# Tuning an antibody against a helix-turn-helix regulator

The target is a helix-turn-helix transcriptional regulator from Cyclobacteriaceae.

Target sequence: MIQTANKKCVKINTEEHSNSAANRINANFLELLESQFPIIDLRNTLKLRSASDFAQKLDIHVNHLNRSVKAINNKPTSVIIRGRILAESKRLLKQTDWNVSEIAYALGFTEVTHFNNFFKKAMNMNPSQFRKSLNENRKHKT

Starting antibody Fv, with heavy (HC) and light (LC) chains each numbered sequentially: VH: QITLKESGPTLVKPTQTLTLTCTFSGFSSIFPDPSISWIRQPPGKALEWLASIGEDDEKVYNPSLKSRLTVTKDTSKNQVVLTMTNMDPVDTATYYCARGVRNYLWYWGQGTLVTVSS VL: DIQMTQSPSSLSTSVGDRVTITCRASQDISYLLAWYQQKPGKAPKLLIYDAEILFSGVASRFSGSGSGTDFTFTISSLQPEDVATYFCQQAYSETWTFGQGTKLEIK

Here is the predicted structure of the unmutated complex.
Amino acid sequence: MIQTANKKCVKINTEEHSNSAANRINANFLELLESQFPIIDLRNTLKLRSASDFAQKLDIHVNHLNRSVKAINNKPTSVIIRGRILAESKRLLKQTDWNVSEIAYALGFTEVTHFNNFFKKAMNMNPSQFRKSLNENRKHKT
Amino acid sequence: QITLKESGPTLVKPTQTLTLTCTFSGFSSIFPDPSISWIRQPPGKALEWLASIGEDDEKVYNPSLKSRLTVTKDTSKNQVVLTMTNMDPVDTATYYCARGVRNYLWYWGQGTLVTVSS
Amino acid sequence: DIQMTQSPSSLSTSVGDRVTITCRASQDISYLLAWYQQKPGKAPKLLIYDAEILFSGVASRFSGSGSGTDFTFTISSLQPEDVATYFCQQAYSETWTFGQGTKLEIK
């Protein structure tokens, strides 16, 4: 079978149209994700956590969201969401006196053990160890 | 896609009033009242924030320029208008509008060069 | 006003080298700092916000760190397309200020 320039052109045009819509969907997703942060008190917990949560709020199918986010970021939607949750957990550990359990529930984890596992997997240390390392650094600076 | 475009005069005489319009699009209905900011950059120099207009028509101005600046928003037209009075040659710059999210400038227009000369 | 001081003002280095740019705030701004890239004749592009979070579509060779008054921007392996001026911005106060910029060139 001889492949022609027409097949490449058709494929390129399809991807360009997808990327134009993908840029819009990705921008709306990121804005919605970011609108939930910072977490400032324990009563206002994180609400949207899954790709399905965002897709429902944006009134699109979750497969369309996932394709759009992947096309722009070269990362799954779940990786982007978890990355932002991780960044917030580090900030809360650094800048509040909230205990690990309170932080976990504020970030929308149903179980503290899920938060501990999530954090340890990403950081190679548990949340308590991370907080201790920050306090050691403060001692040396003052 | 998210877009912002600046429009207005490219040449202004000293003492005149500059009026620039930012037209924006691509925002979802979830964010009907976006925060828009104006930033300028003299050729070869640093960025200078001028003004922002956010949700519920909240406005913030650069204190050093506040007496010369006015910003307004018409969400039905997706437009923000910047007015800067008493223009001087030192005000020659590229003027940008940008979409602000959590006090960061996520999306920028291409900019418009405004030259102030006799 | 919160003054933002970048160092160095300019930098010339080789493709593949690690690049480090610093930004110092005149007061504690917590983590509320962004980094922008601006190529000649173009609008700035957001690279990093909240000191360390990569913006959408930004290459992983870019990173940021720091809190309080001292912040660092790093390019792990300089590429030809990274020739630009880099600016920091504090987002702590409602009256935003930018650093003076760091011009990055390739030898």

All structures and changes in binding described here are computed, not measured.

## 1. HC G100L

HC G100, in CDR-H3, has no lasting contact with the target. If the change to leucine goes ahead, the starting design is predicted to be outperformed as a binder.

Leucine makes no lasting contact either. Elsewhere, HC Q1 now rests against target N23 and HC G26 gains a backbone hydrogen bond to target N28, while HC V101 loses its packing against target E34. Replacing a flexible glycine may steady the loop and shift the fit. This variant becomes the parent sequence.

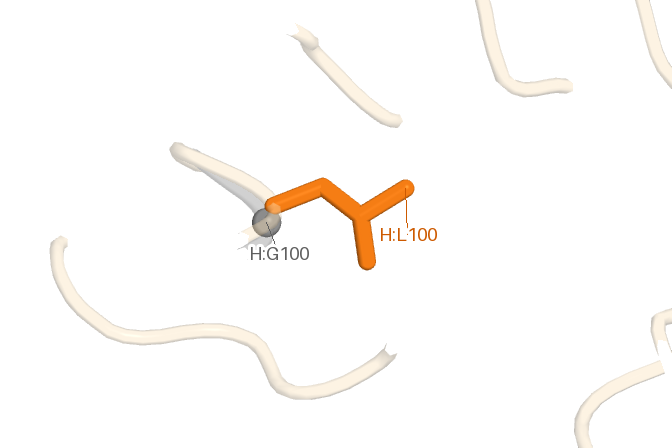
HC G100L, with the old side chain gray and the new one orange; target residues, blue in close-ups, are too distant to appear. Only one of the repeated predictions is pictured each time, with dashes for its possible hydrogen bonds; a bond that most other predictions lack is treated as absent in the text.

## 2. HC G26L

Let's talk about HC G26L, which replaces the CDR-H1 glycine whose backbone bonds to target N28. It leaves predicted binding about the same.

Leucine finds no stable partner, and neighboring HC S28 also loses its hydrogen bond and packing with target N28. These contacts may therefore be dispensable. The parent sequence keeps glycine.

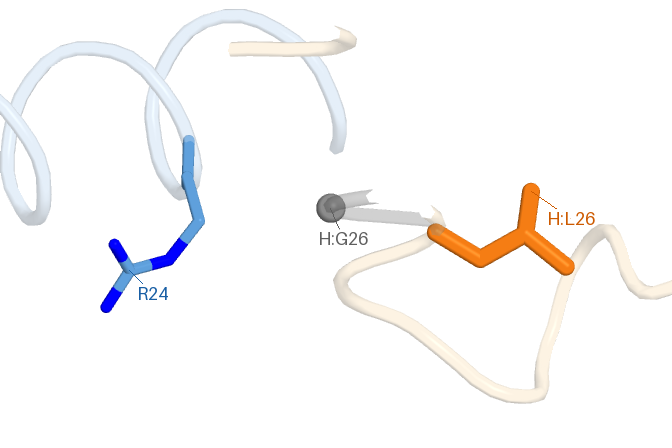
HC G26L beside target R24.

## 3. HC W106K

HC W106, in CDR-H3, lies against target L30, E31 and E34. In silico, the W106K variant's affinity declines sharply relative to the parent sequence.

The complex has no reliable modelled arrangement. Lysine might seem suited to the glutamates, but its thin, flexible chain probably cannot cover this helical surface as tryptophan's broad ring does.

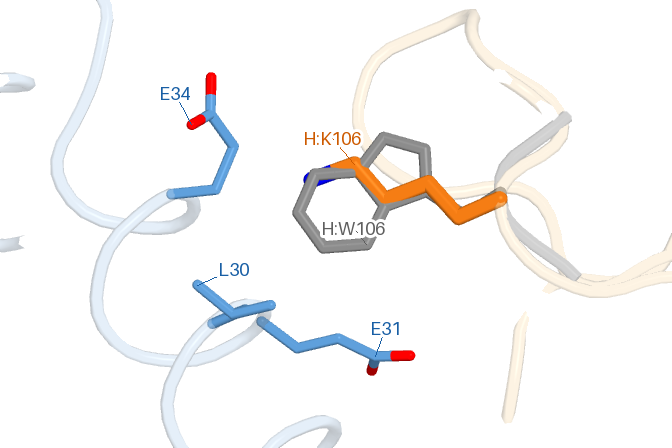
HC W106K, overlaid on the parent's pose, with target L30, E31 and E34.

## 4. HC F27P

HC F27, in CDR-H1, only grazes target N28 and E31. For the modelled complex, F27P is a strongly affinity-reducing change.

The antibody's placement becomes uncertain. Since phenylalanine makes so little direct contact, loop shape is a likelier cause: proline restricts the backbone and removes a ring that may support the loop from within.

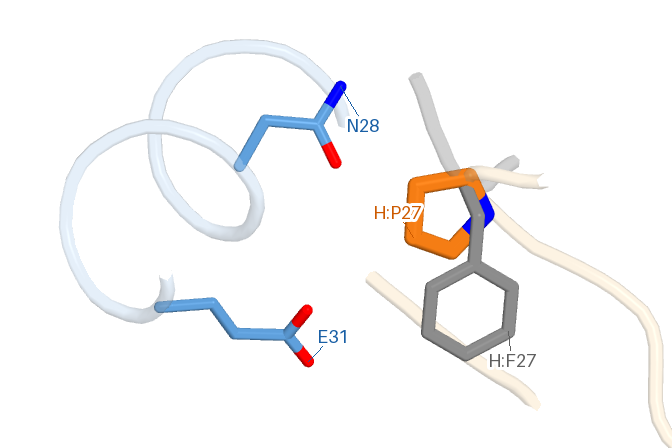
HC F27P near target N28 and E31.

## 5. LC S30F

LC S30, in CDR-L1, brushes target Q95. With phenylalanine in its place, predicted binding falls steeply.

The new ring is also just within reach of target Q95, so the contacts don't explain the loss. A bulky hydrophobic group may be poorly suited to this polar edge.

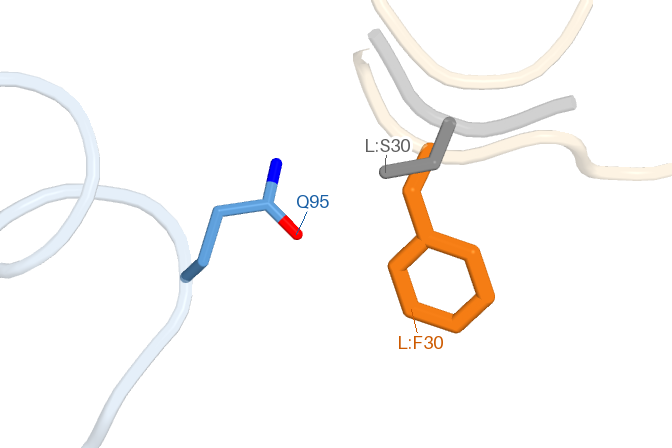
LC S30F next to target Q95.

## 6. HC R99L

HC R99, in CDR-H3, forms a salt bridge with target E31. One would expect the R99L variant to bind far more weakly than the parent sequence.

No dependable binding geometry emerges. Leucine is shorter and uncharged, so it probably leaves the glutamate without a counter-charge in a spot otherwise lined with hydrophobic antibody side chains.

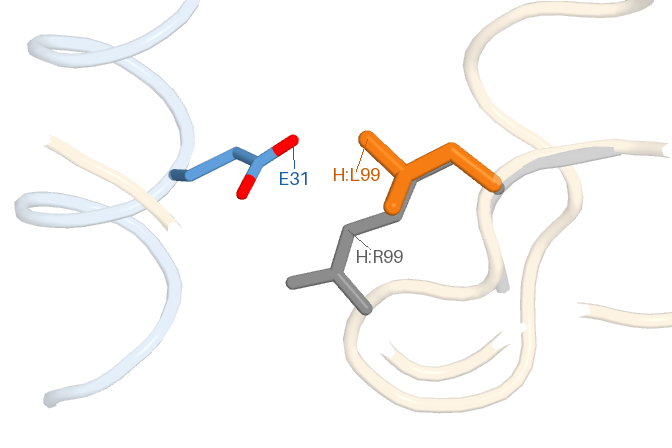
HC R99L, superimposed on the parent's pose, with target E31.

## 7. LC E52Q

LC E52, in CDR-L2, makes marginal contact with target K90. If the change to glutamine goes ahead, the parent sequence is predicted to be much the better binder.

Glutamine keeps the same faint contact. It resembles glutamate in size but has no charge, so lost attraction to the lysine is plausible, though the contacts alone don't account for so large a drop.

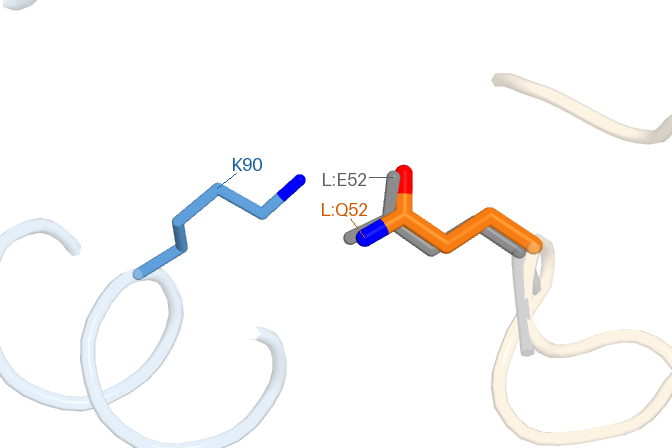
LC E52Q alongside target K90.

## 8. LC Y31L

Next is LC Y31L, which replaces a CDR-L1 tyrosine resting against target R91 and Q95. It hurts predicted binding.

Leucine still meets target R91 but trades Q95 for K94. Tyrosine's flat ring and hydroxyl probably suit arginine and glutamine better than a purely aliphatic side chain does, and the parent sequence retains it.

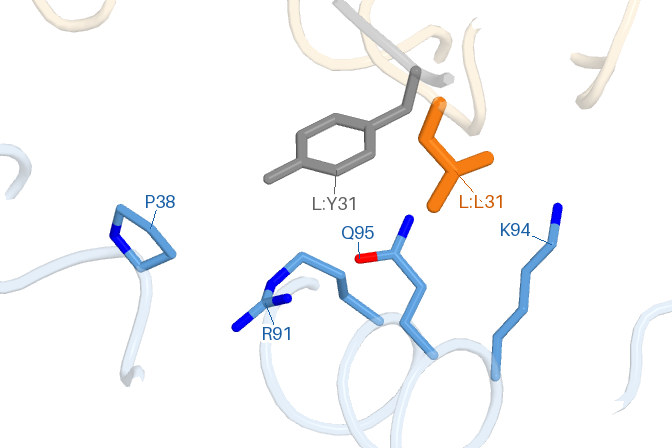
LC Y31L among target P38, R91, K94 and Q95.

## 9. HC W106H

This substitution puts histidine where HC W106 covers target L30, E31 and E34. The variant's computed affinity drops far below that of the parent sequence.

Its position on the target is too uncertain to assign contacts. Aromatic character alone appears insufficient: like lysine, histidine is more polar than tryptophan and lacks its wide surface.

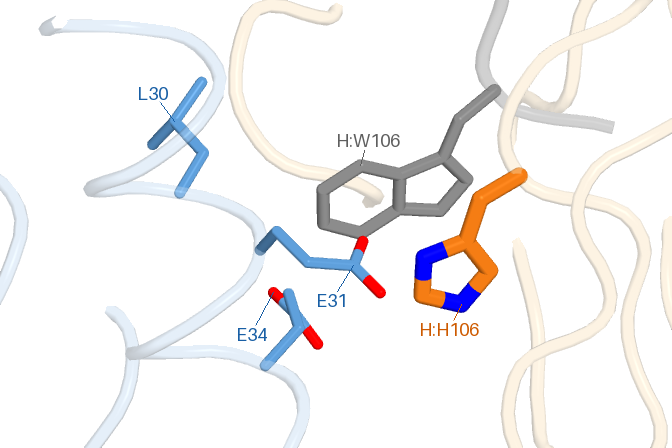
HC W106H with target L30, E31 and E34.

## 10. HC R102V

HC R102, in CDR-H3, presses against target E34 and P38 and forms a salt bridge with E34, although it also sits near the like-charged target R84. In the modelled complex, R102V reduces affinity greatly.

The variant has no convincing docked position. Valine would remove any repulsion from target R84, but losing arginine's reach and salt bridge seems to cost much more.

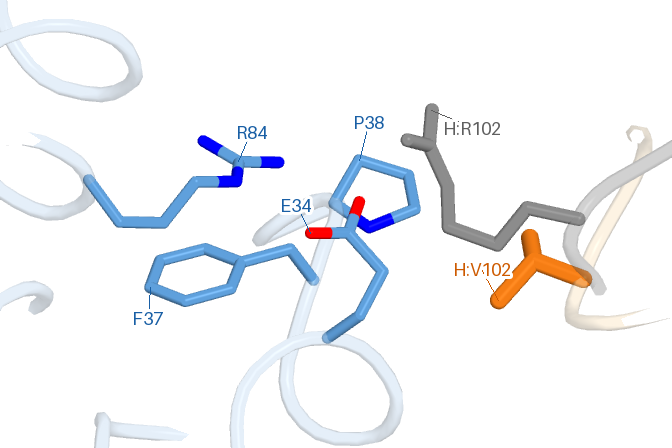
HC R102V with target E34, F37, P38 and R84.

## 11. LC W96L

LC W96, in CDR-L3, has no persistent contact with the target. With leucine in place, predicted binding rises.

Leucine doesn't engage the target either, and packing is lost between HC I30 and target L58 and between HC V101 and target E31. The contacts leave the gain unexplained. This part of CDR-L3 commonly meets the heavy chain, so a smaller residue might let the loops settle differently. The substitution joins HC G100L in the parent sequence.

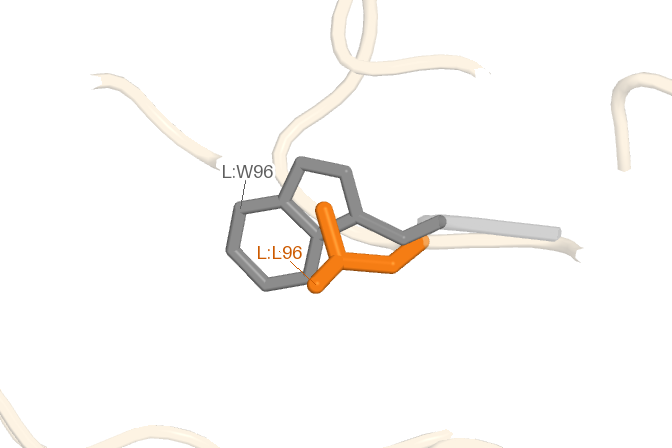
LC W96L, with no target residue near enough to draw.

## 12. HC V101K

HC V101, in CDR-H3, now only skims target E31 and E34. The V101K variant is expected to bind much more weakly than the parent sequence.

It cannot be placed on the target with confidence. Nearby glutamates do not guarantee that another positive charge will help: between HC R99 and R102, a long lysine may crowd the loop or disturb existing salt bridges.

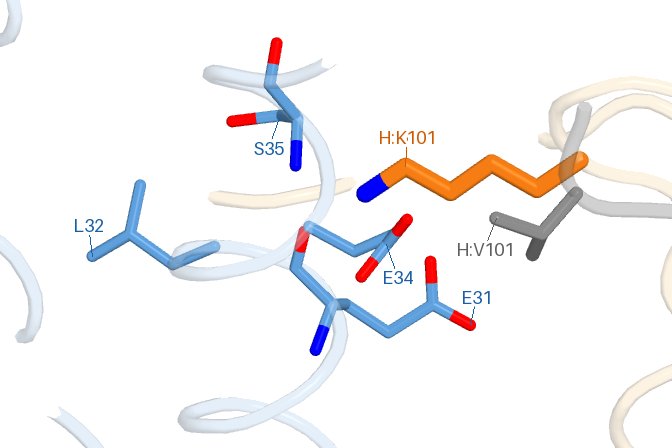
HC V101K, laid over the parent's pose, with target E31, L32, E34 and S35.

## 13. HC W106M

Here methionine replaces the HC tryptophan lying across target L30, E31 and E34. If this substitution is made, the parent sequence is predicted to remain the better binder by a wide margin.

No trustworthy arrangement is found, so hydrophobicity alone seems inadequate too. Together, lysine, histidine and methionine suggest that this position depends on tryptophan's size and flat shape.

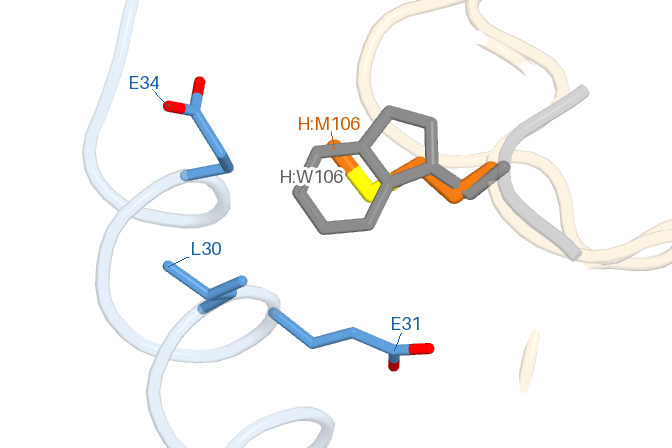
HC W106M beside target L30, E31 and E34.

## 14. HC R102N

Consider HC R102N, which replaces the arginine that pairs with target E34 and leans on P38. It hurts predicted binding badly.

Asparagine hydrogen-bonds to target E34, but the salt bridge and packing are gone. As with valine, a short, neutral side chain apparently cannot stand in for a long, charged one.

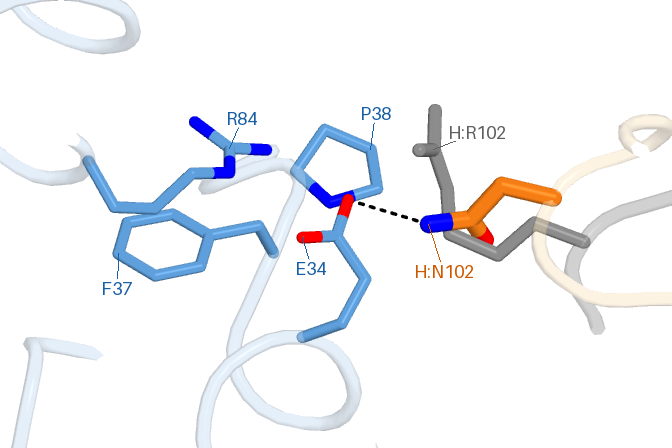
HC R102N near target E34, F37, P38 and R84.

## 15. HC Y107V

HC Y107, at the end of CDR-H3, sits against target A27. For this complex, Y107V is computed to be a strongly affinity-reducing change.

The binding mode becomes unclear. Alanine hardly projects from its helix, so a large partner may be needed to reach it, and valine could leave a gap.

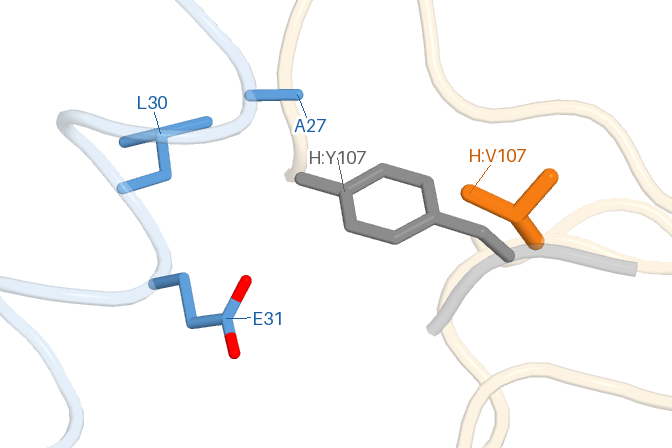
HC Y107V with target A27, L30 and E31.

## 16. HC S28A

HC S28, in CDR-H1, nestles against target N28 and makes a backbone hydrogen bond to it. With alanine in place, modelled binding rises.

Both interactions survive, and HC F31 now also contacts target N28. The serine hydroxyl appears unnecessary, and removing it may allow a closer fit with less polar surface to bury. The substitution is carried forward.

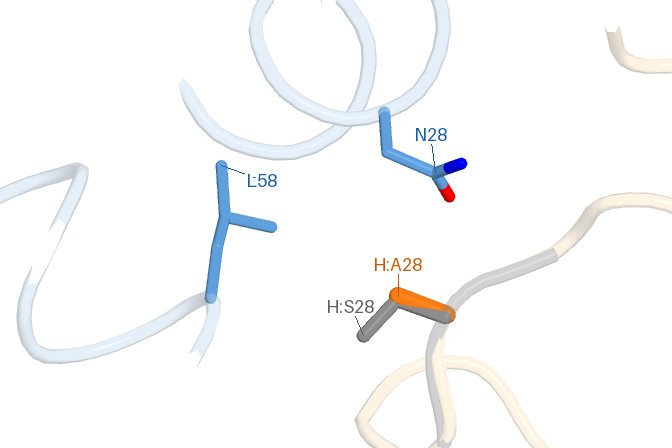
HC S28A with target N28 and L58.

## The final design and what the target wants

The best design is HC G100L + HC S28A + LC W96L. It is predicted to bind far better than the starting antibody, with a confidently modelled interface.

Final sequence: VH: QITLKESGPTLVKPTQTLTLTCTFSGFASIFPDPSISWIRQPPGKALEWLASIGEDDEKVYNPSLKSRLTVTKDTSKNQVVLTMTNMDPVDTATYYCARLVRNYLWYWGQGTLVTVSS VL: DIQMTQSPSSLSTSVGDRVTITCRASQDISYLLAWYQQKPGKAPKLLIYDAEILFSGVASRFSGSGSGTDFTFTISSLQPEDVATYFCQQAYSETLTFGQGTKLEIK

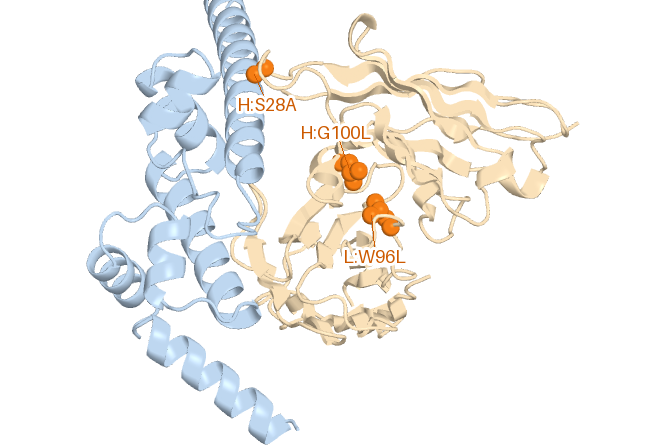
The whole final complex, with the target pale blue, the antibody pale orange, and the side chains of HC G100L + HC S28A + LC W96L as orange spheres.

The predictions favor an interface centered on the target's helical stretch from A27 to E34. Its glutamates call for long, positive side chains, with HC R99 facing target E31 and HC R102 facing target E34. Large aromatics supply the packing: tryptophan at HC 106 over target L30, E31 and E34, and tyrosine at HC 107 against target A27.

On the light chain, they favor tyrosine at LC 31 against target R91 and Q95, a small polar serine at LC 30, and a negative charge at LC 52. In the final model, LC S30 hydrogen-bonds to target Q95 and LC E52 forms a salt bridge with target K90.

The predicted gains come from outside these anchors: leucines at HC 100 and LC 96, which make no steady target contact, and alanine at HC 28, where the backbone supplies the hydrogen bond. The predictions argue against shrinking the contacting aromatics, neutralizing the salt bridges, or introducing proline at HC 27, lysine at HC 101 or phenylalanine at LC 30.